Target, the ComN-like post-transcriptional regulator from Bacillota: MIDNQLVTDIVNRRKSLHPDDPSVQKEWERLTNIFTKNEDDTVDYFQNCNPEILAWLSEVFEDISAVLQSQRFITCIEGLALKYPGLDLDLDVSYAKKSMNGN

Starting antibody Fv, with heavy chain (HC) and light chain (LC) each numbered sequentially: VH: QVQLVQSGAEVKKPGASVKVSCKASGYTFTSYQIHWVRQAPGQGLEWMGYINPRRDIKSYHQNFKDRVTMTRDTSISTAYMELSRLRSDDTAVYYCARGPEDIPSSMALAIWGQGTTVTVSS VL: DIVMSQSPSSLSASVGDRVTITCKSSQSLYYSIDNANELAWYQQKPGKSPKLLIYWADKLESGVPDRFSGSGSGTDFTLTISSLQPEDFATYYCQQDDSYITFGQGTKLEIK

Nothing here was measured; both the structures and the outcomes are computed predictions.

## Round 1: LC Ser99Arg

LC Ser99, in CDR-L3, only grazed target Asp21 and Ser23. The predicted binding outcome for Ser99Arg, relative to the starting parent, was a loss. The model could not place the variant reliably, perhaps because a long, positive side chain fitted poorly near target Arg13.

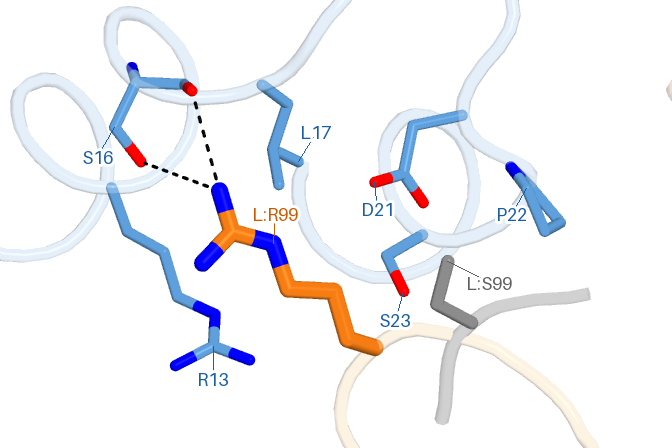
LC Ser99Arg, with the old side chain gray, the new one orange, and target residues including Arg13, Asp21 and Ser23 blue. Each close-up shows one of several predicted models, with close polar atoms joined by dashes; the text goes by what most predictions agree on, which may be fewer bonds.

## Round 2: LC Asp34Ser

LC Asp34, in CDR-L1, formed a salt bridge with target Arg30. After Asp34Ser, the binder was expected to bind more loosely than the parent. No dependable pose emerged, but neutral serine presumably could not replace the charge pairing.

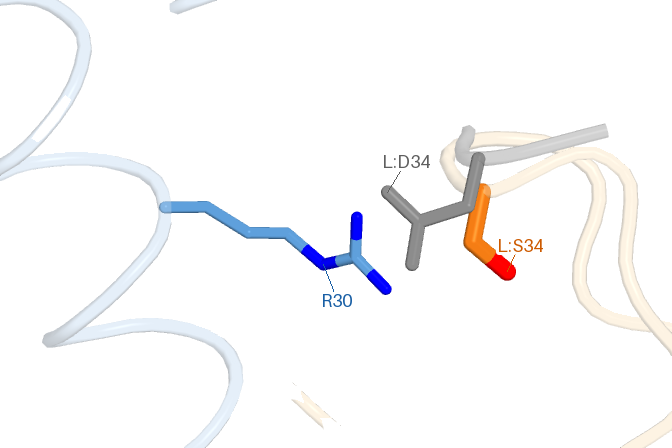
LC Asp34Ser beside target Arg30.

## Round 3: LC Tyr31Asp

LC Tyr31, in CDR-L1, lay against target Arg13 and Arg30 and hydrogen-bonded to Glu27 and Arg30. The binder bearing Tyr31Asp was predicted to stick far better than the parent, and replaced it.

Aspartate formed salt bridges with both arginines, and LC Ile33 gained contact with Arg13. Matching the charge of this basic patch apparently outweighed the loss of some HC contacts with target Asp20 and Pro22.

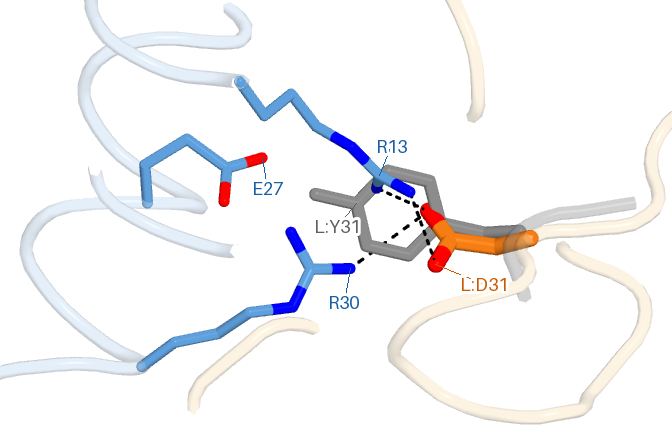
LC Tyr31Asp with target Arg13, Glu27 and Arg30.

## Round 4: LC Asp34Thr + LC Tyr100Phe

LC Asp34 paired with target Arg30, while LC Tyr100, in CDR-L3, rested on Pro22. Had these mutations gone ahead, the parent would have been the better predicted binder by far. The variant's pose was uncertain. Losing the acid fitted round 2, although the missing tyrosine hydroxyl may also have mattered.

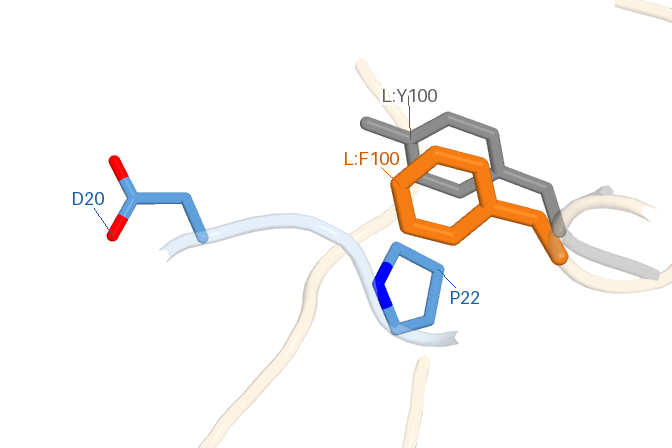
LC Tyr100Phe, laid onto the parent's pose, near target Asp20 and Pro22.

## Round 5: HC Arg55Tyr

HC Arg55, in CDR-H2, lay against target Trp28, hydrogen-bonded to the Glu59 backbone and formed a salt bridge with Asp63. Introducing Arg55Tyr decreased predicted affinity. Tyrosine kept only the Trp28 contact, and neighboring contacts rearranged. Arginine probably suited this acidic edge because it supplied charge as well as packing.

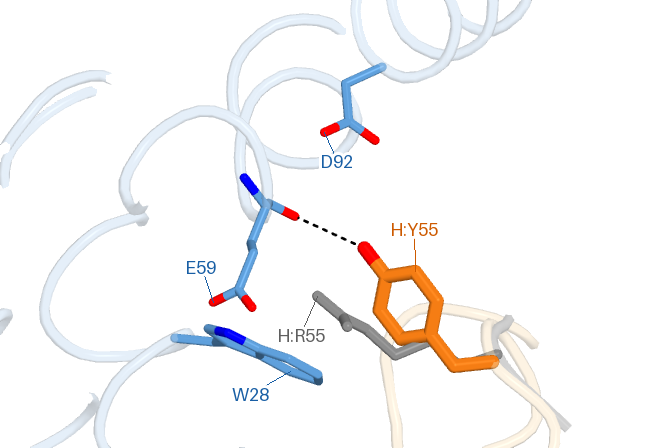
HC Arg55Tyr, with the parent laid onto the new pose, near target Trp28, Glu59 and Asp92.

## Round 6: LC Asp31Thr

LC Asp31 bridged target Arg13 and Arg30. The binder with Asp31Thr was a much weaker predicted hit than the parent. Its placement was unresolved, but the result suggested that aspartate's advantage came from charge, beyond simply being smaller than tyrosine.

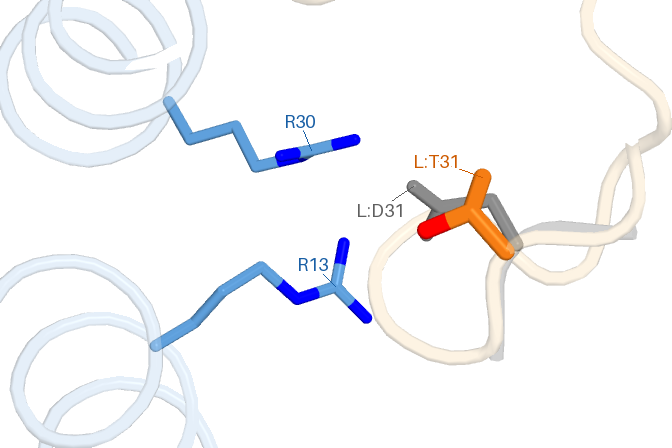
LC Asp31Thr, laid onto the parent's pose, with target Arg13 and Arg30.

## Round 7: HC Tyr50Asn + LC Asp31Tyr

HC Tyr50, in CDR-H2, contacted target Pro22 and Gln25 and hydrogen-bonded to the Pro22 backbone; LC Asp31 paired with Arg13 and Arg30. Against the parent, the computed outcome for this pair was a loss.

Asn50 only brushed Pro22, while Tyr31 resumed its earlier contacts in place of the salt bridges. Either change could have contributed.

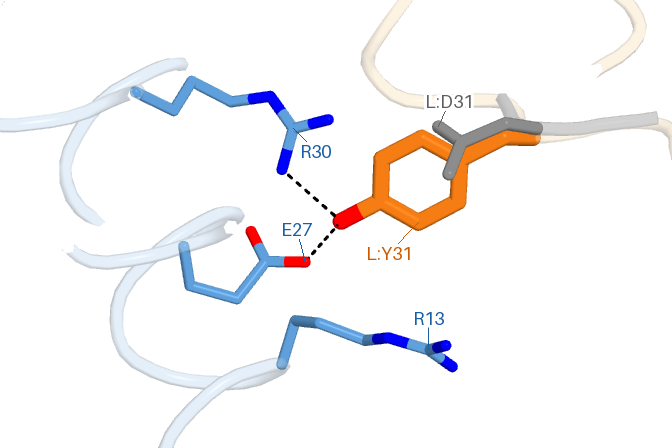
LC Asp31Tyr with target Arg13, Glu27 and Arg30.

## Round 8: HC Arg54Thr

HC Arg54, in CDR-H2, formed a salt bridge with target Asp63 and touched Ala66. After Arg54Thr, modelled binding was far looser. Threonine made no consistent target contact, probably lacking both the reach and the charge to engage Asp63.

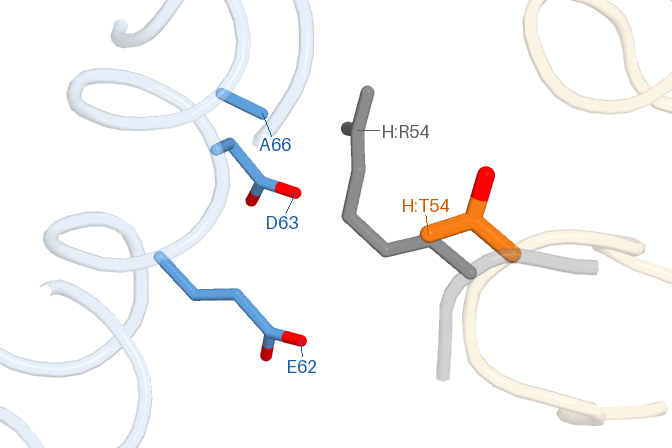
HC Arg54Thr with target Glu62, Asp63 and Ala66.

## Round 9: LC Ile33Arg

LC Ile33, in CDR-L1, nestled against target Ile10, Arg13 and Arg30. The binder bearing Ile33Arg was predicted to stick far worse than the parent. The model settled on no reliable pose. A positive charge beside two target arginines plausibly brought repulsion where isoleucine had offered nonpolar packing.

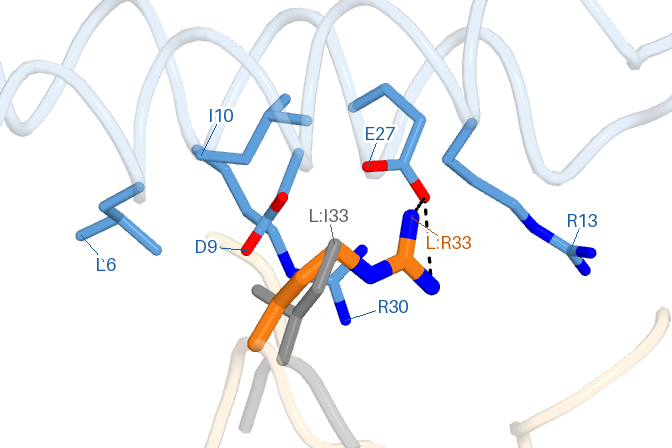
LC Ile33Arg among target residues including Ile10, Arg13 and Arg30.

## Round 10: HC Gln33Val

HC Gln33, in CDR-H1, touched target Gln25 and hydrogen-bonded to Glu29. With Gln33Val, the parent was outperformed in predicted binding, and the mutation was carried forward.

Valine kept the Gln25 contact without the hydrogen bond. HC Trp47 regained target Pro22 and LC Asp97 gained a salt bridge with Lys26, while HC Asn52 lost its packing against Gln25. A compact nonpolar residue may have let the surrounding loops seat better.

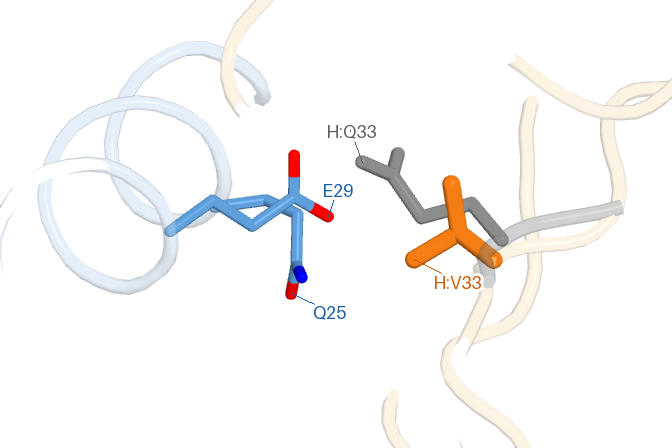
HC Gln33Val with target Gln25 and Glu29.

## Round 11: HC Val33Asp + HC Arg55Tyr

HC Val33 rested on target Gln25, and HC Arg55 engaged Trp28, Glu59 and Asp63. Introducing both mutations sharply decreased predicted affinity. No trustworthy pose resulted. Arg55Tyr had already been unfavorable alone, and an acid near target Glu29 may have added to the cost.

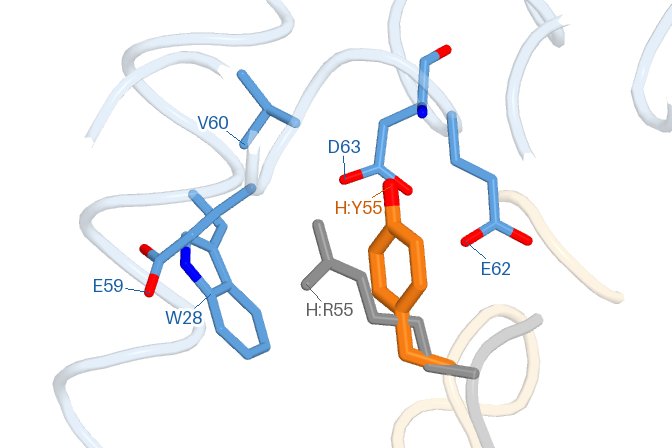
HC Arg55Tyr, laid onto the parent's pose, near target Trp28, Glu59 and Asp63.

## Round 12: LC Ser32Thr

LC Ser32, in CDR-L1, scarcely reached target Arg13. The predicted outcome for Ser32Thr was a wash, so the parent stayed. Threonine's contact was equally marginal, suggesting that its extra methyl group had little to engage.

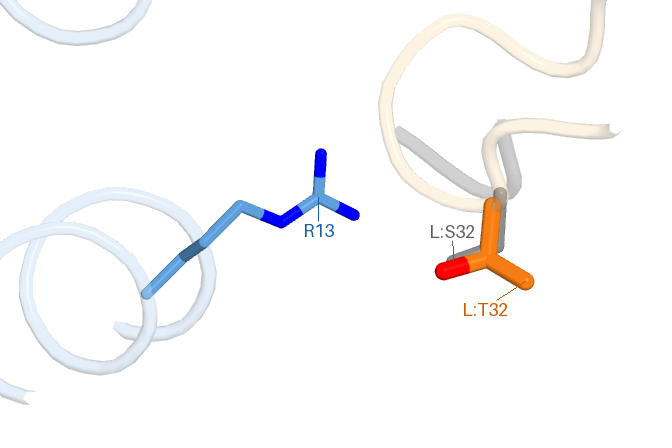
LC Ser32Thr beside target Arg13.

## Round 13: HC Val33His + HC Ser59Trp

HC Val33 contacted target Gln25; HC Ser59, in CDR-H2, touched Pro22 and hydrogen-bonded to the Asp20 backbone. After both mutations, the binder was expected to bind far more loosely.

His33 added a hydrogen bond to Gln25, while Trp59 kept only the Pro22 contact. HC Trp47, Arg54 and Met107 lost packing against target Pro22, Glu62 and Gln25, respectively. Added bulk at either site may have unseated these neighbors.

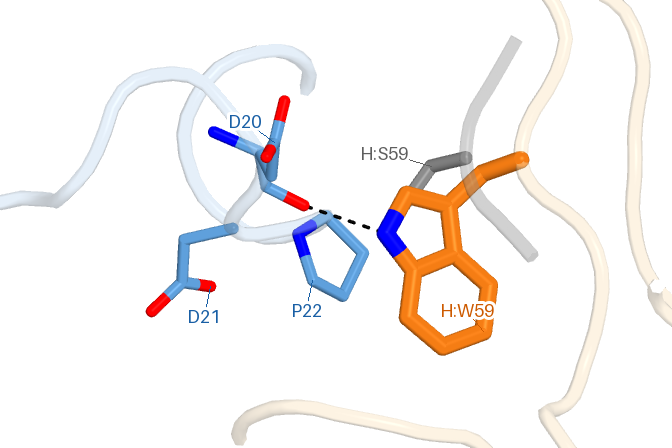
HC Ser59Trp with target Asp20, Asp21 and Pro22.

## Round 14: HC Val33Asn

HC Val33 lay against target Gln25. The binder bearing Val33Asn was modelled as sticking worse than the parent. Asparagine hardly met Gln25, and the losses elsewhere included the salt bridge from LC Asp97 to target Lys26. Since asparagine is also small, valine's branched, nonpolar character seemed to matter beyond its size.

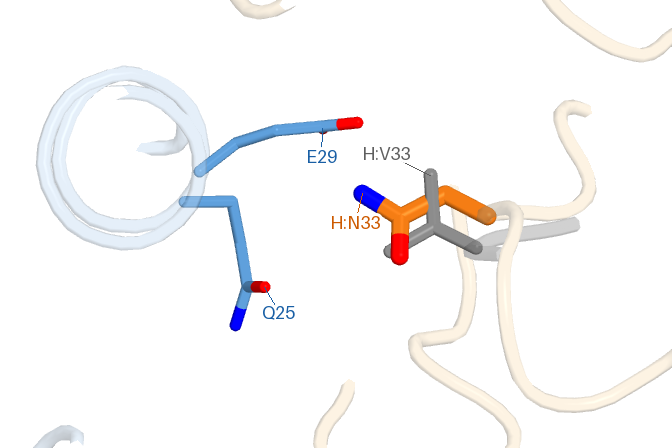
HC Val33Asn with target Gln25 and Glu29.

## Round 15: HC Met107Trp + LC Asp98Leu

HC Met107, in CDR-H3, lay across target Gln25 and Lys26, while LC Asp98, in CDR-L3, by now only skimmed Ser23 and Lys26. With both mutations, the parent was outperformed in predicted binding, and the variant took its place.

Trp107 preserved the packing and added a hydrogen bond to target Glu29; Leu98 merely grazed Lys26. HC Asn52 and Ser105 gained contacts with Gln25 and Lys26, respectively, while HC Trp47 and LC Tyr100 lost Pro22. Tryptophan's broad ring and NH donor offered a plausible explanation, but neither mutation was tested alone.

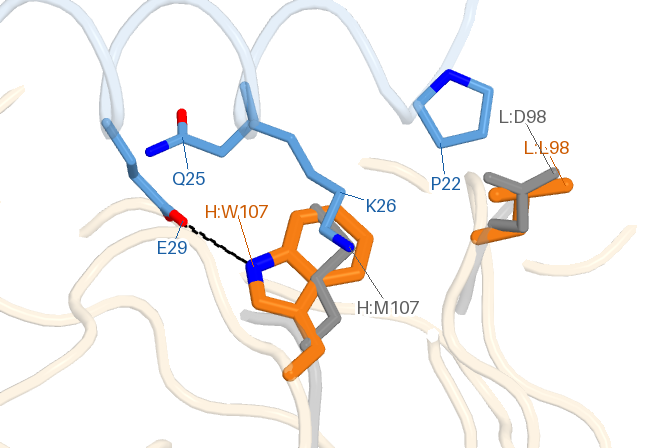
HC Met107Trp + LC Asp98Leu with target Pro22, Gln25, Lys26 and Glu29.

## Round 16: HC Ile57Tyr

HC Ile57, in CDR-H2, leaned on target Trp28. The binder with Ile57Tyr was a predicted hit comparable to the parent, which was retained. Tyrosine kept the Trp28 contact and added a hydrogen bond to the target's Pro19 backbone. The contacts did not explain why this brought no benefit.

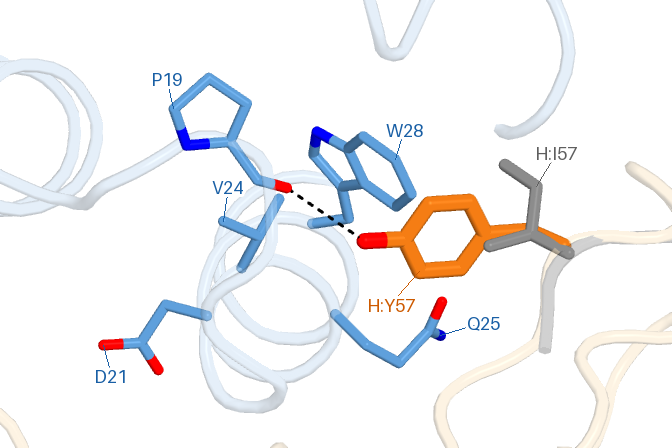
HC Ile57Tyr with target residues including Pro19 and Trp28.

## Round 17: HC Arg55Tyr + LC Ile33Leu

HC Arg55 engaged target Trp28, Glu59 and Asp63, and LC Ile33 touched Ile10 and Arg13. Introducing the pair greatly decreased computed affinity.

Tyr55 contacted Trp28 and hydrogen-bonded to Asp63, but the salt bridge and Glu59 bond disappeared, and HC Arg54 lost target Ala66. Leu33 additionally reached target Asp9 and Arg30. Losing arginine's charge probably contributed, as in round 5; leucine's own effect remained unknown.

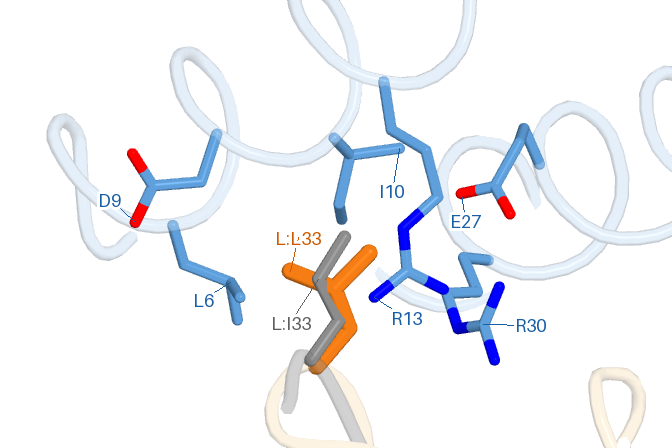
LC Ile33Leu among target residues including Asp9, Ile10, Arg13 and Arg30.

## The resulting design

The best design carried HC Gln33Val + HC Met107Trp + LC Tyr31Asp + LC Asp98Leu. It was predicted to bind far better than the start, with a confidently modelled interface.

Its sequence: VH: QVQLVQSGAEVKKPGASVKVSCKASGYTFTSYVIHWVRQAPGQGLEWMGYINPRRDIKSYHQNFKDRVTMTRDTSISTAYMELSRLRSDDTAVYYCARGPEDIPSSWALAIWGQGTTVTVSS VL: DIVMSQSPSSLSASVGDRVTITCKSSQSLYDSIDNANELAWYQQKPGKSPKLLIYWADKLESGVPDRFSGSGSGTDFTLTISSLQPEDFATYYCQQDLSYITFGQGTKLEIK

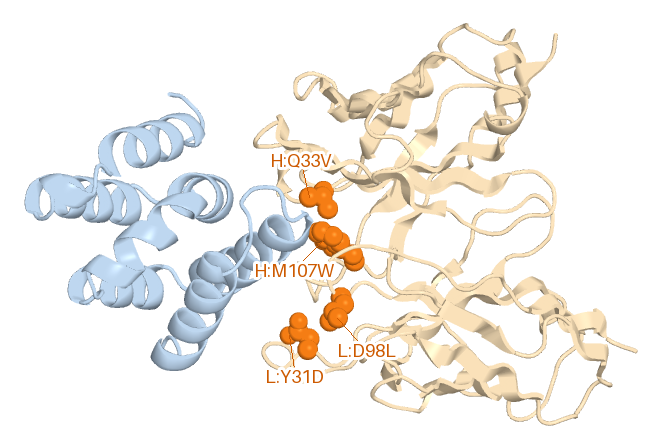
The whole complex, with the target pale blue, the binder pale orange and side chains differing from the start as orange spheres.

## What the target wanted

The predictions favored complementary charges at two patches. Target Arg13 and Arg30 called for acids at LC 31 and 34, supported by LC Glu38. The acidic surface around target Asp63 called for arginines at HC 54 and 55.

Between these patches, the preferred design set compact, nonpolar HC Val33 against target Gln25, HC Tyr50 over Pro22 and LC Asp97 opposite Lys26. HC Trp107 spanned target Gln25, Lys26 and Glu29, though its support came only in combination with LC Leu98. Isoleucine suited LC 33, while HC 57 accepted isoleucine or tyrosine and LC 32 serine or threonine.

The predictions argued against removing the charges at either patch, placing arginine at LC 33 or 99, or making HC 33 polar. Extra hydrogen bonds alone were a poor guide to better predicted binding.